# Designing a nanobody against a Parcubacteria response regulator

The target was a two-component system response regulator from the Parcubacteria group, possibly a single domain of it.

Target sequence: MKVLVIDEDKFVINIYESEFHQQNIEVVAAFDGDDGWEKVKAEKPDLIIMELILFKINGFDLIKKIKNDKKLKNIPIVVCSSLNQQDDIDESMKLGALKYFSKQTYSLKQVTKEVLDILISLM

Starting nanobody, numbered sequentially along the chain: QVQLQESGGGLVQPGGSLRLSCAASGSISSILGTGWYRQPPGKQREWVATITNDGKIRYADSVKGRFAISRDNAKNTVYLQMNDLKPEDTAVYYCNAWTRTGDSWGQGTQVTVSS

The two are predicted to dock like this:
């Protein structure tokens, strides 16, 4: 199983790589919205974890691009973001995100656990 | 809706400086980030720099150390200070502001660097 993580913060990426490696899950990293778009097309991951504050292509536009693509729209998107206002959550869910986790209230380890449950349900 | 107006472009010699301005009006409280893009003659538009509403800043490698993006919240204006300009910086420069529901673009301002 393969998870794409899209976040500018290398510390966030490193935590997810460590946590998922312990579960024999491959992590593909992308550090901005352009890189995320290219890697979702190239890698066809089983799930995406993404920030909303992304450079080049912002996270809201990236959700739209993925969910409007016939081949990619069924890939689950989990948002894990420093944005925490209800309107950010609501718009992400409207655009097609499966779940939203605020970085202020959820640790990356907690998000990893929730994502593992989602991945098991896909099997 | 957000409306953007760029200004500050012009003709400058190599090694010179310009400051571009991007004044925002309309639904400015909805802006999550403002950035600069440029389109060189005969090339595709490329990203230059972005400042987010929480103050994170990132630059394209080609301009890092020479360009500086900043924001004046009182004037609802984002600036791009361009120093040590080179002929390859010649382009139409566009301002972009993004919200959770969409992007707004300015009409562009020409920057020409020639000896």
């Amino acid at each position: 199983m393969k998870v794409l993580v899209i976040d500018e913060d290398k510390f966030v990426i490193n935590i997810y790589e460590s946590e998922f490696h312990q579960q024999n899950i491959e992590v593909v990293a992308a550090f901005d919205g352009d890189d995320g778009w290219e890697k979702v097309k190239a890698e066809k991951p089983d799930l995406i974890i993404m920030e909303l504050i992304l450079f080049k292509i912002n996270g809201f536009d990236l959700i739209k691009k993925i969910k409007n693509d016939k081949k990619l729209k069924n890939i689950p998107i989990v948002v894990c973001s420093s944005l925490n206002q209800q309107d950010d959550i609501d718009e992400s869910m409207k655009l097609g995100a499966l779940k939203y986790f605020s970085k202020q209230t959820y640790s990356l380890k907690q998000v990893t656990k929730e994502v593992l449950d989602i991945l098991i349900s896909l099997m | 809706q957000v409306q953007l107006q760029e200004s500050g472009g012009g003709l400058v010699q190599p090694g010179g400086s310009l400051r571009l301005s991007c004044a925002a009006s309309g639904s400015i409280s909805s802006i999550l980030g403002t950035g600069w893009y440029r389109q060189p003659p005969g090339k595709q538009r490329e990203w230059v720099a972005t400042i987010t509403n929480d103050g994170k800043i990132r630059y394209a490698d080609s301009v890092k150390g020479r360009f500086a993006i900043s924001r004046d919240n009182a004037k609802n204006t984002v600036y791009l200070q361009m120093n040590d300009l080179k002929p390859e910086d010649t382009a139409v420069y566009y301002c972009n502001a993004w919200t959770r529901t969409g992007d707004s673009w300015g009409q562009g301002t020409q920057v020409t660097v020639s000896s």

Every structure and binding outcome here comes from computation, and none has been measured.

## The CDR2 and CDR3 arginines and their neighbors

We began with R58L+G102P. The binder's R58, in CDR2, formed a salt bridge with target E8 and lay against target F55, while G102, in CDR3, only grazed target K64. The modelled interaction got much weaker, with no reliable pose. Leucine cannot pair with a carboxylate and proline restricts a backbone that glycine leaves flexible, so either could have been responsible.

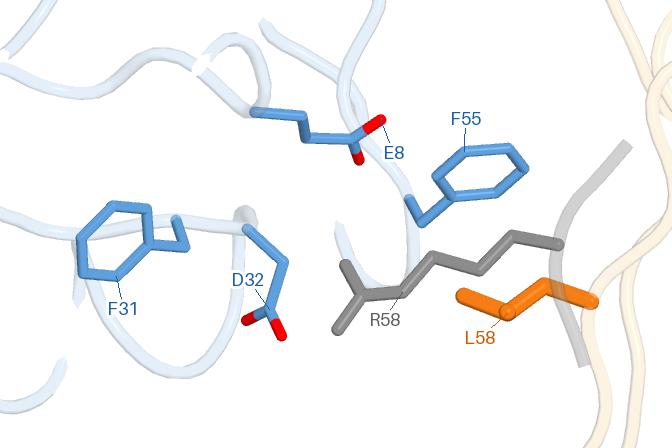
R58L near target E8, F31, D32 and F55, with the old side chain in gray, the new one in orange and the target's residues in blue. Here and below, any dashes link polar atoms that lie close in one sampled model; the text follows the consensus of the predictions, so the two can differ.

R58H+R100V, also made from the starting design, replaced that arginine and another in CDR3. R100 rested on the target's helical residues F60, D87, D88 and E91, making a salt bridge with D88. This was computed to be highly unfavorable, and the binder could not be placed with confidence. Both replacements are shorter and largely uncharged, probably a poor match for these acidic sites.

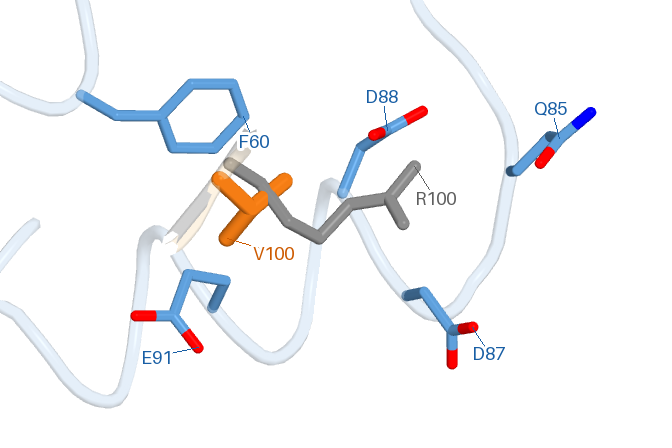
R100V laid onto the earlier design's pose, beside target F60, D87, D88 and E91.

In T50V+G102R, the glycine beside target K64 became arginine, and the CDR2 threonine that touched target F55 became valine. The result was a large predicted loss and an uncertain pose. Valine nearly matches threonine in shape, which casts some suspicion on the bulky new arginine, but the changes were not separated.

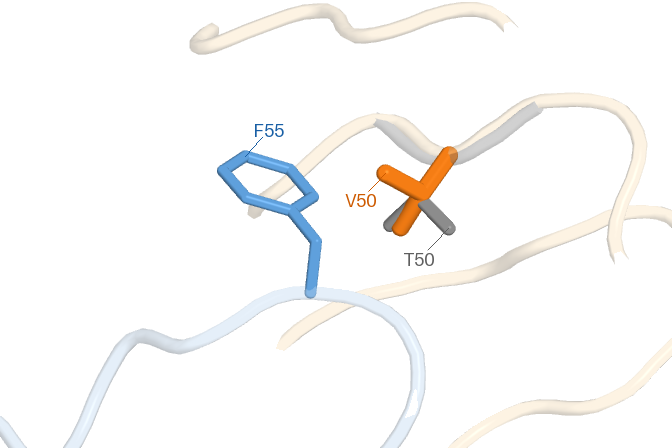
T50V laid onto the earlier design's pose, next to target F55.

D54H+R100Y altered a CDR2 aspartate with no steady target contact, along with the arginine paired with target D88. It was predicted to destabilize the complex severely, leaving no dependable pose. Tyrosine offers surface for packing but no positive charge, which may have mattered among so many carboxylates.

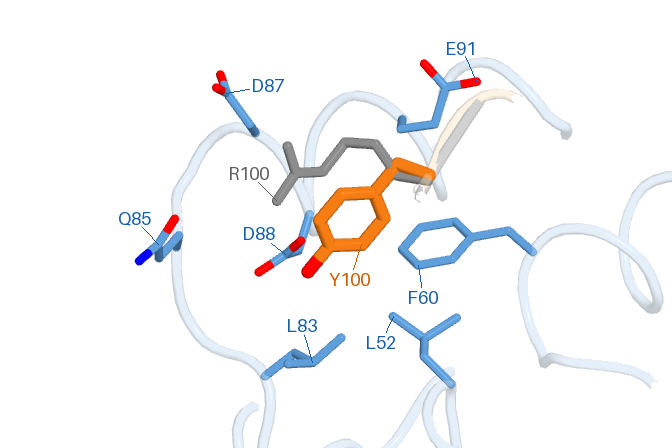
R100Y laid onto the earlier design's pose, among target residues including F60, L83, D87, D88 and E91.

## CDR2 and the target's loops

T52L+N53F changed adjacent CDR2 residues. The binder's T52 sat against target I53 and F55, and its N53 had no consistent partner. The modelled interaction got stronger, and this variant became the reference, the design to build on and compare against. Leucine kept the threonine's partners, while phenylalanine reached target I53 and L83. In CDR1, the binder's L32 shifted from target F60 to I53. The pair probably buried more of these hydrophobic loop residues.

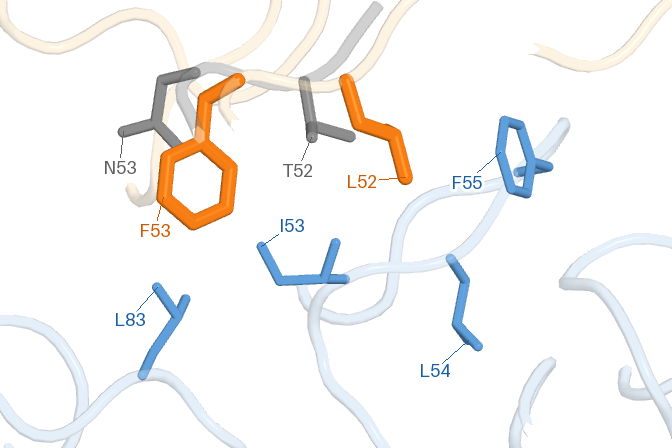
T52L+N53F with target I53, L54, F55 and L83.

From there came I57V+R100M, changing a CDR2 isoleucine that brushed target F55 and the arginine lying across target F60 and its acidic neighbors. This was expected to hurt badly, and no convincing pose emerged. Methionine preserves much of arginine's flexible stalk, so the result hinted that the charged tip mattered, though I57V may have contributed.

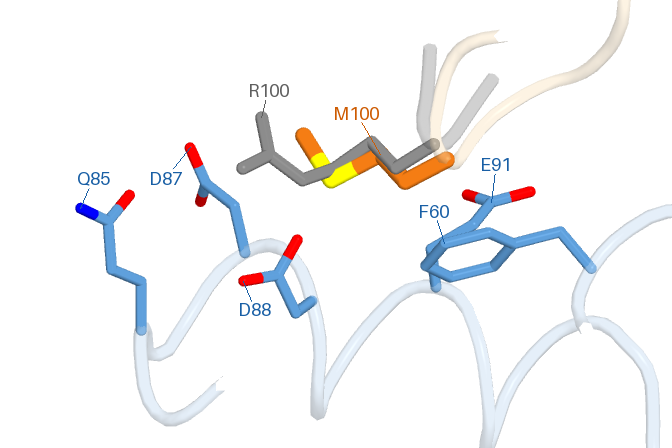
R100M beside target F60, Q85, D87, D88 and E91.

What about F53L alone, replacing the ring that lay on target I53 and L83? It was computed to be strongly unfavorable. Leucine held on to target I53 but lost L83. Other contacts rearranged, and the binder's framework Y37 lost its hydrogen bond to the backbone of target K56. Hydrophobicity alone was evidently not enough; the ring's size seemed necessary to span both partners.

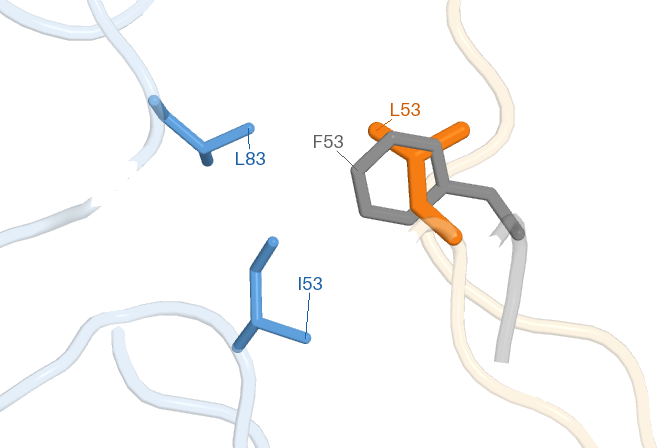
F53L with target I53 and L83.

The next variant was K56R, at a binder CDR2 lysine that by then leaned on target E8 and formed a salt bridge with it. The change was predicted to stabilize the complex and was carried into the reference. Arginine made the same contacts. Its broad guanidinium group may engage a carboxylate better, but the contacts alone did not explain the difference.

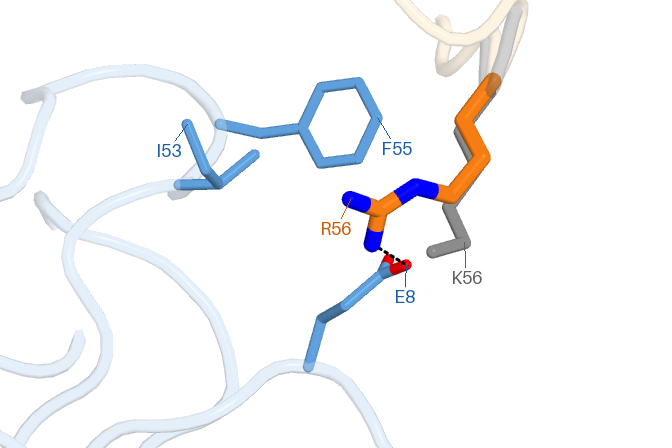
K56R with target E8, I53 and F55.

I28V+L52I followed. The binder's I28, in CDR1, had no steady contact, and its L52 lay on target I53 and F55. The pair gave a predicted gain, and the reference now included both. V28 stayed out of contact and I52 kept the same partners. The binder's framework W47 settled against target F55, while its L32 left target I53. Isoleucine's different branching may have improved the fit, although neither change was tested alone.

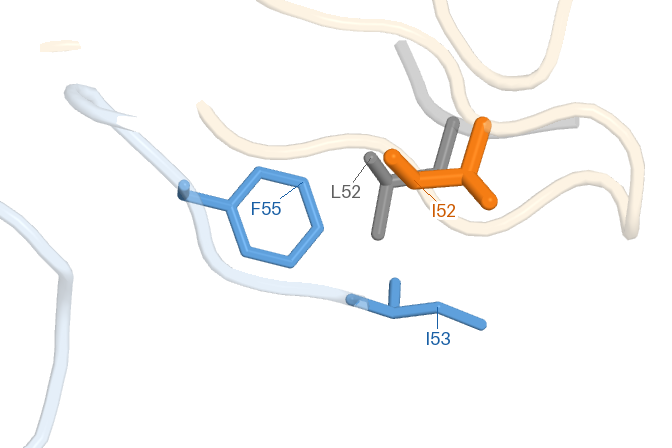
L52I against target I53 and F55.

## CDR1 and CDR3 along the target's helices

L32W+R100Y put aromatic rings in place of a CDR1 leucine that skimmed target F60 and L83 and the arginine bridging to target D88. The modelled interaction became far weaker, and the pose was unresolved. Tryptophan may have crowded the site, but R100Y had already featured in a large predicted loss without it.

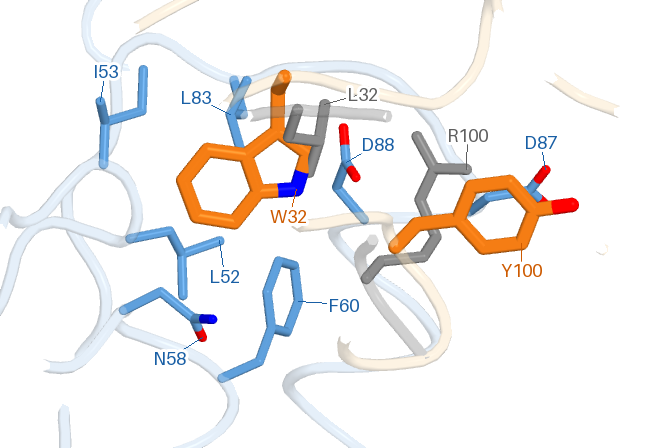
L32W+R100Y among target residues including F60, L83, D87 and D88.

T99I+G102R changed CDR3 residues that made only glancing contact, T99 with target F60 and G102 with target K64. This variant was expected to hurt considerably. Neither new side chain found a steady partner. The binder's T101 gained a hydrogen bond to target E91 and contact with L95, but its Y37 lost the backbone hydrogen bond. Perhaps the loop shifted; every variant replacing this glycine fared poorly, though always with another change.

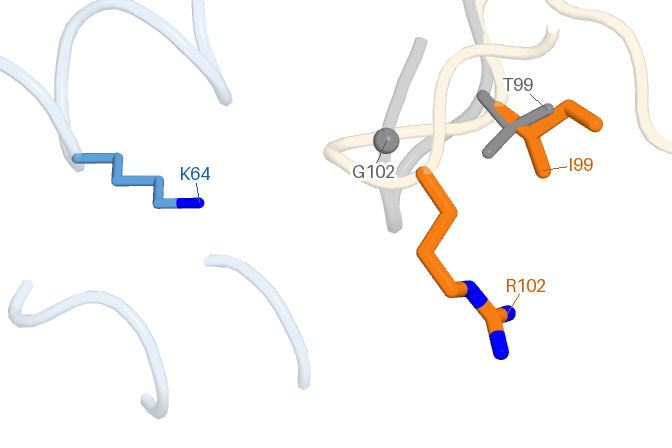
T99I+G102R near target K64.

Then came T101K+D103M, also in CDR3. T101 lightly touched target K64 and E91, while D103 hydrogen-bonded to target N58 and sat near the like charge of target D61. The combination was predicted to be strongly destabilizing. Lysine formed a salt bridge with target E91 but also approached target K94. Methionine lay on target D61 without the bond to N58, and the binder's W47 left target F55. The new salt bridge apparently could not repay those costs.

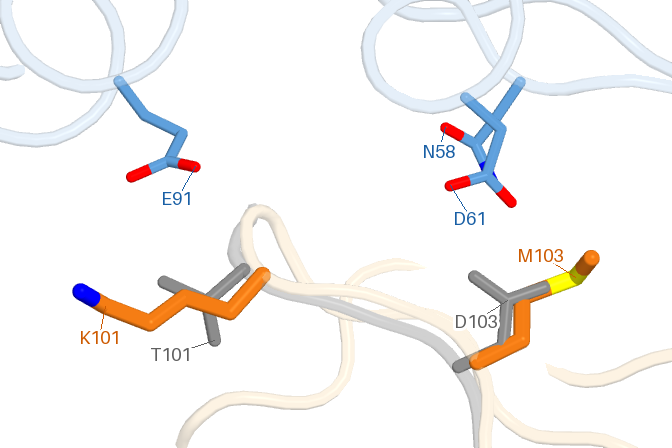
T101K+D103M with target N58, D61 and E91.

## Around target E8, F55 and N58

R58Y, on its own, replaced the binder arginine that paired with target E8 and covered target F55. It produced a large predicted loss. Tyrosine touched both residues but made no salt bridge, suggesting that a rigid, neutral ring was a poor substitute for a flexible polar side chain here.

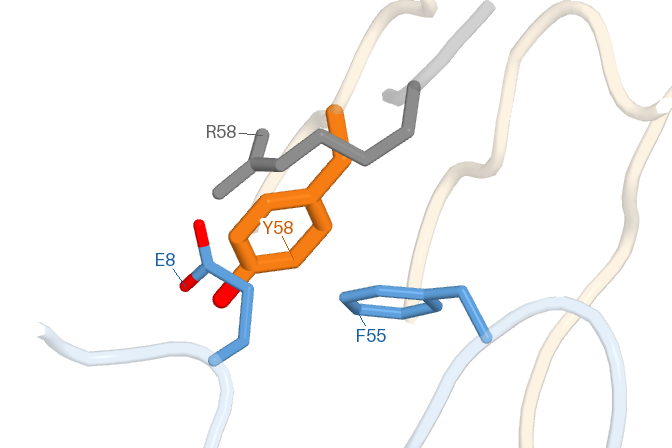
R58Y with target E8 and F55.

R58L+D103G changed the same arginine and the aspartate bonded to target N58. The modelled interaction weakened sharply. Leucine retained only target F55, glycine had no steady contact, and the binder's W47 came away from F55. Giving up polar contacts at both sites, with nothing polar in return, was the likely cost.

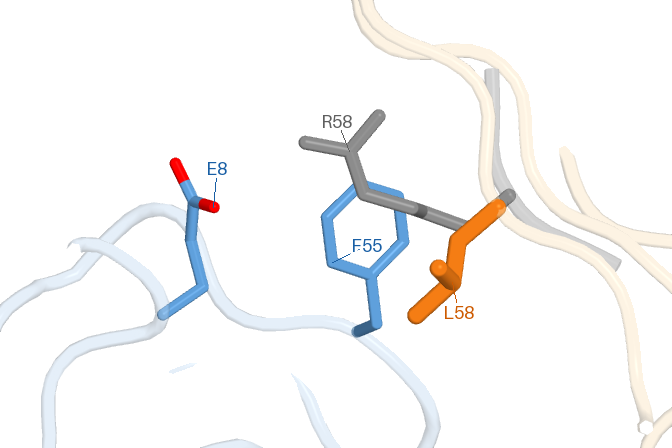
R58L beside target E8 and F55.

W98V+R100I exchanged large CDR3 side chains for smaller branched ones. W98 had rested on target N58 and F60, and R100 on F60 and the nearby acidic residues. This was computed to be very unfavorable, with no trustworthy pose. Together the changes probably uncovered target F60, besides removing the charge facing D88.

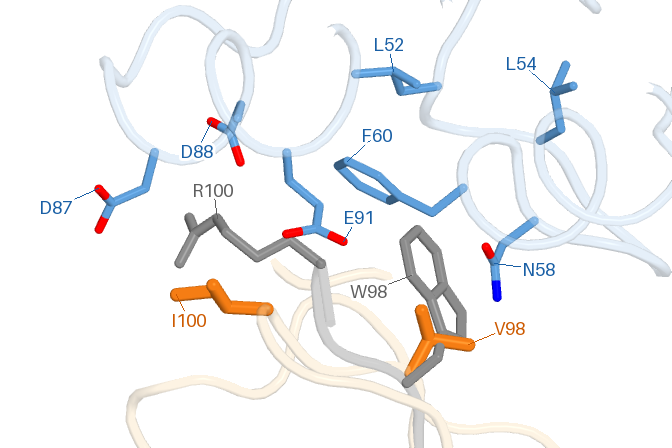
W98V+R100I laid onto the earlier design's pose, near target N58, F60, D87, D88 and E91.

L32W+R58H combined changes to the leucine at the edge of target F60 and L83 and the arginine at target E8. A much weaker interaction was predicted, and the binder's position was uncertain. Each change had appeared in a poorly scoring pair before, so the blame could not be divided.

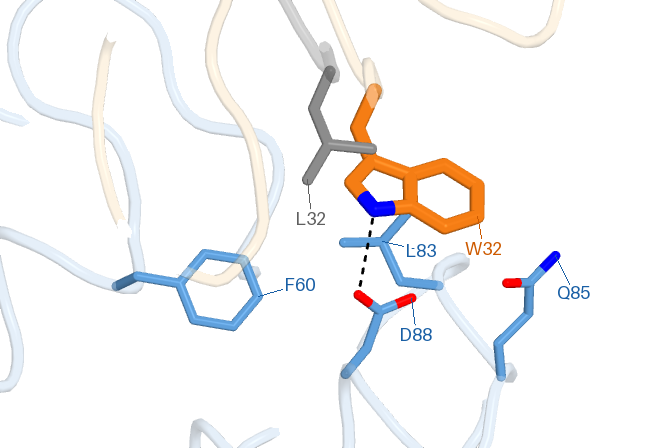
L32W near target F60, L83, Q85 and D88.

R58Q+D103N substituted neutral amides for the arginine at target E8 and F55 and the aspartate between target N58 and D61. The predicted interaction was about unchanged, and the reference stayed as it was. Glutamine kept target F55 without the salt bridge, asparagine hydrogen-bonded to target D61, and the binder's W98 picked up target I53. So the charge at binder position 58 was dispensable in this setting, perhaps because turning repulsion from D61 into a hydrogen bond compensated.

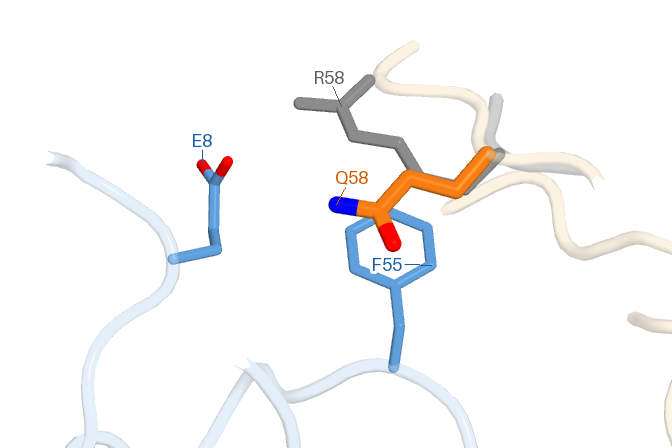
R58Q with target E8 and F55.

## CDR3 near target E91

T101I+D103F placed hydrophobic side chains where threonine had grazed target K64 and E91 and aspartate had bonded to target N58. The pair was expected to hurt greatly and yielded no credible pose. This charged, polar surface probably offered such side chains little to bury.

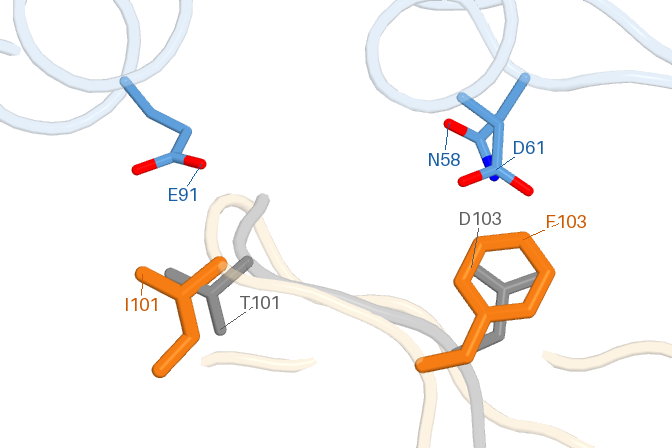
T101I+D103F near target N58, D61 and E91.

R100G+T101I changed that threonine again and removed the arginine side chain spanning target F60, D87, D88 and E91. The predicted loss was large. Glycine made only faint contact with target F60, D88 and E91, and the salt bridge disappeared. Isoleucine met target E91 and the binder's L32 settled on target F60 and L83, but its W47 lost target F55. The added packing seemingly could not replace the arginine's reach and charge.

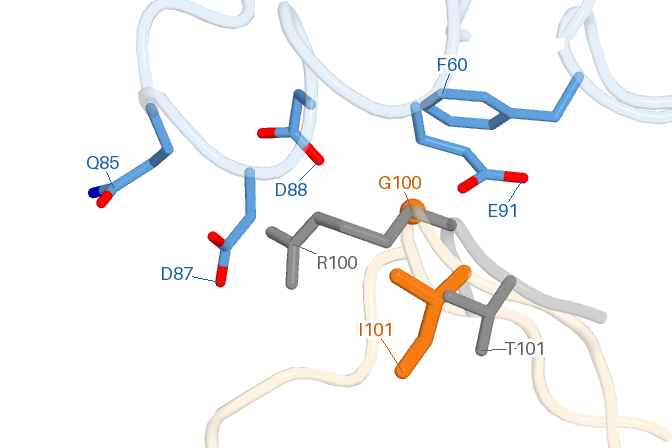
R100G+T101I with target F60, Q85, D87, D88 and E91.

## The whole interface

The best design carried I28V+T52I+N53F+K56R. It had a confidently modelled interface and was predicted to bind far more strongly than the start.

Final sequence: QVQLQESGGGLVQPGGSLRLSCAASGSVSSILGTGWYRQPPGKQREWVATIIFDGRIRYADSVKGRFAISRDNAKNTVYLQMNDLKPEDTAVYYCNAWTRTGDSWGQGTQVTVSS

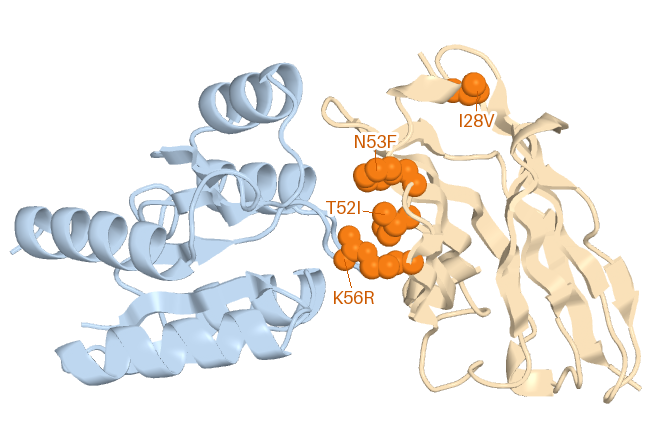
The final complex, with the target in pale blue, the binder in pale orange and the side chains that differ from the start as orange spheres.

So what does this target want? The predictions favor hydrophobic coverage of its loop residues I53, F55 and L83, using isoleucine at binder position 52 and phenylalanine rather than leucine at 53. The binder's W47 and T50 add to the packing on target F55, and its Y37 bonds to the backbone of target K56. Facing target E8, arginine is favored over lysine at binder position 56. Position 58 suits arginine too, with glutamine tolerated alongside D103N.

In CDR3, the predictions favor keeping W98 against target N58 and F60, R100 reaching across target F60 to D88, and a small hydrogen-bonding residue at 103. Every variant lacking R100 was computed to be far less favorable, although each carried a second change. The predictions argue against tyrosine at binder position 58 and, on the weaker evidence of paired changes, against tryptophan at 32, proline or arginine at 102, and hydrophobic side chains at 101 and 103, where the target's surface is polar.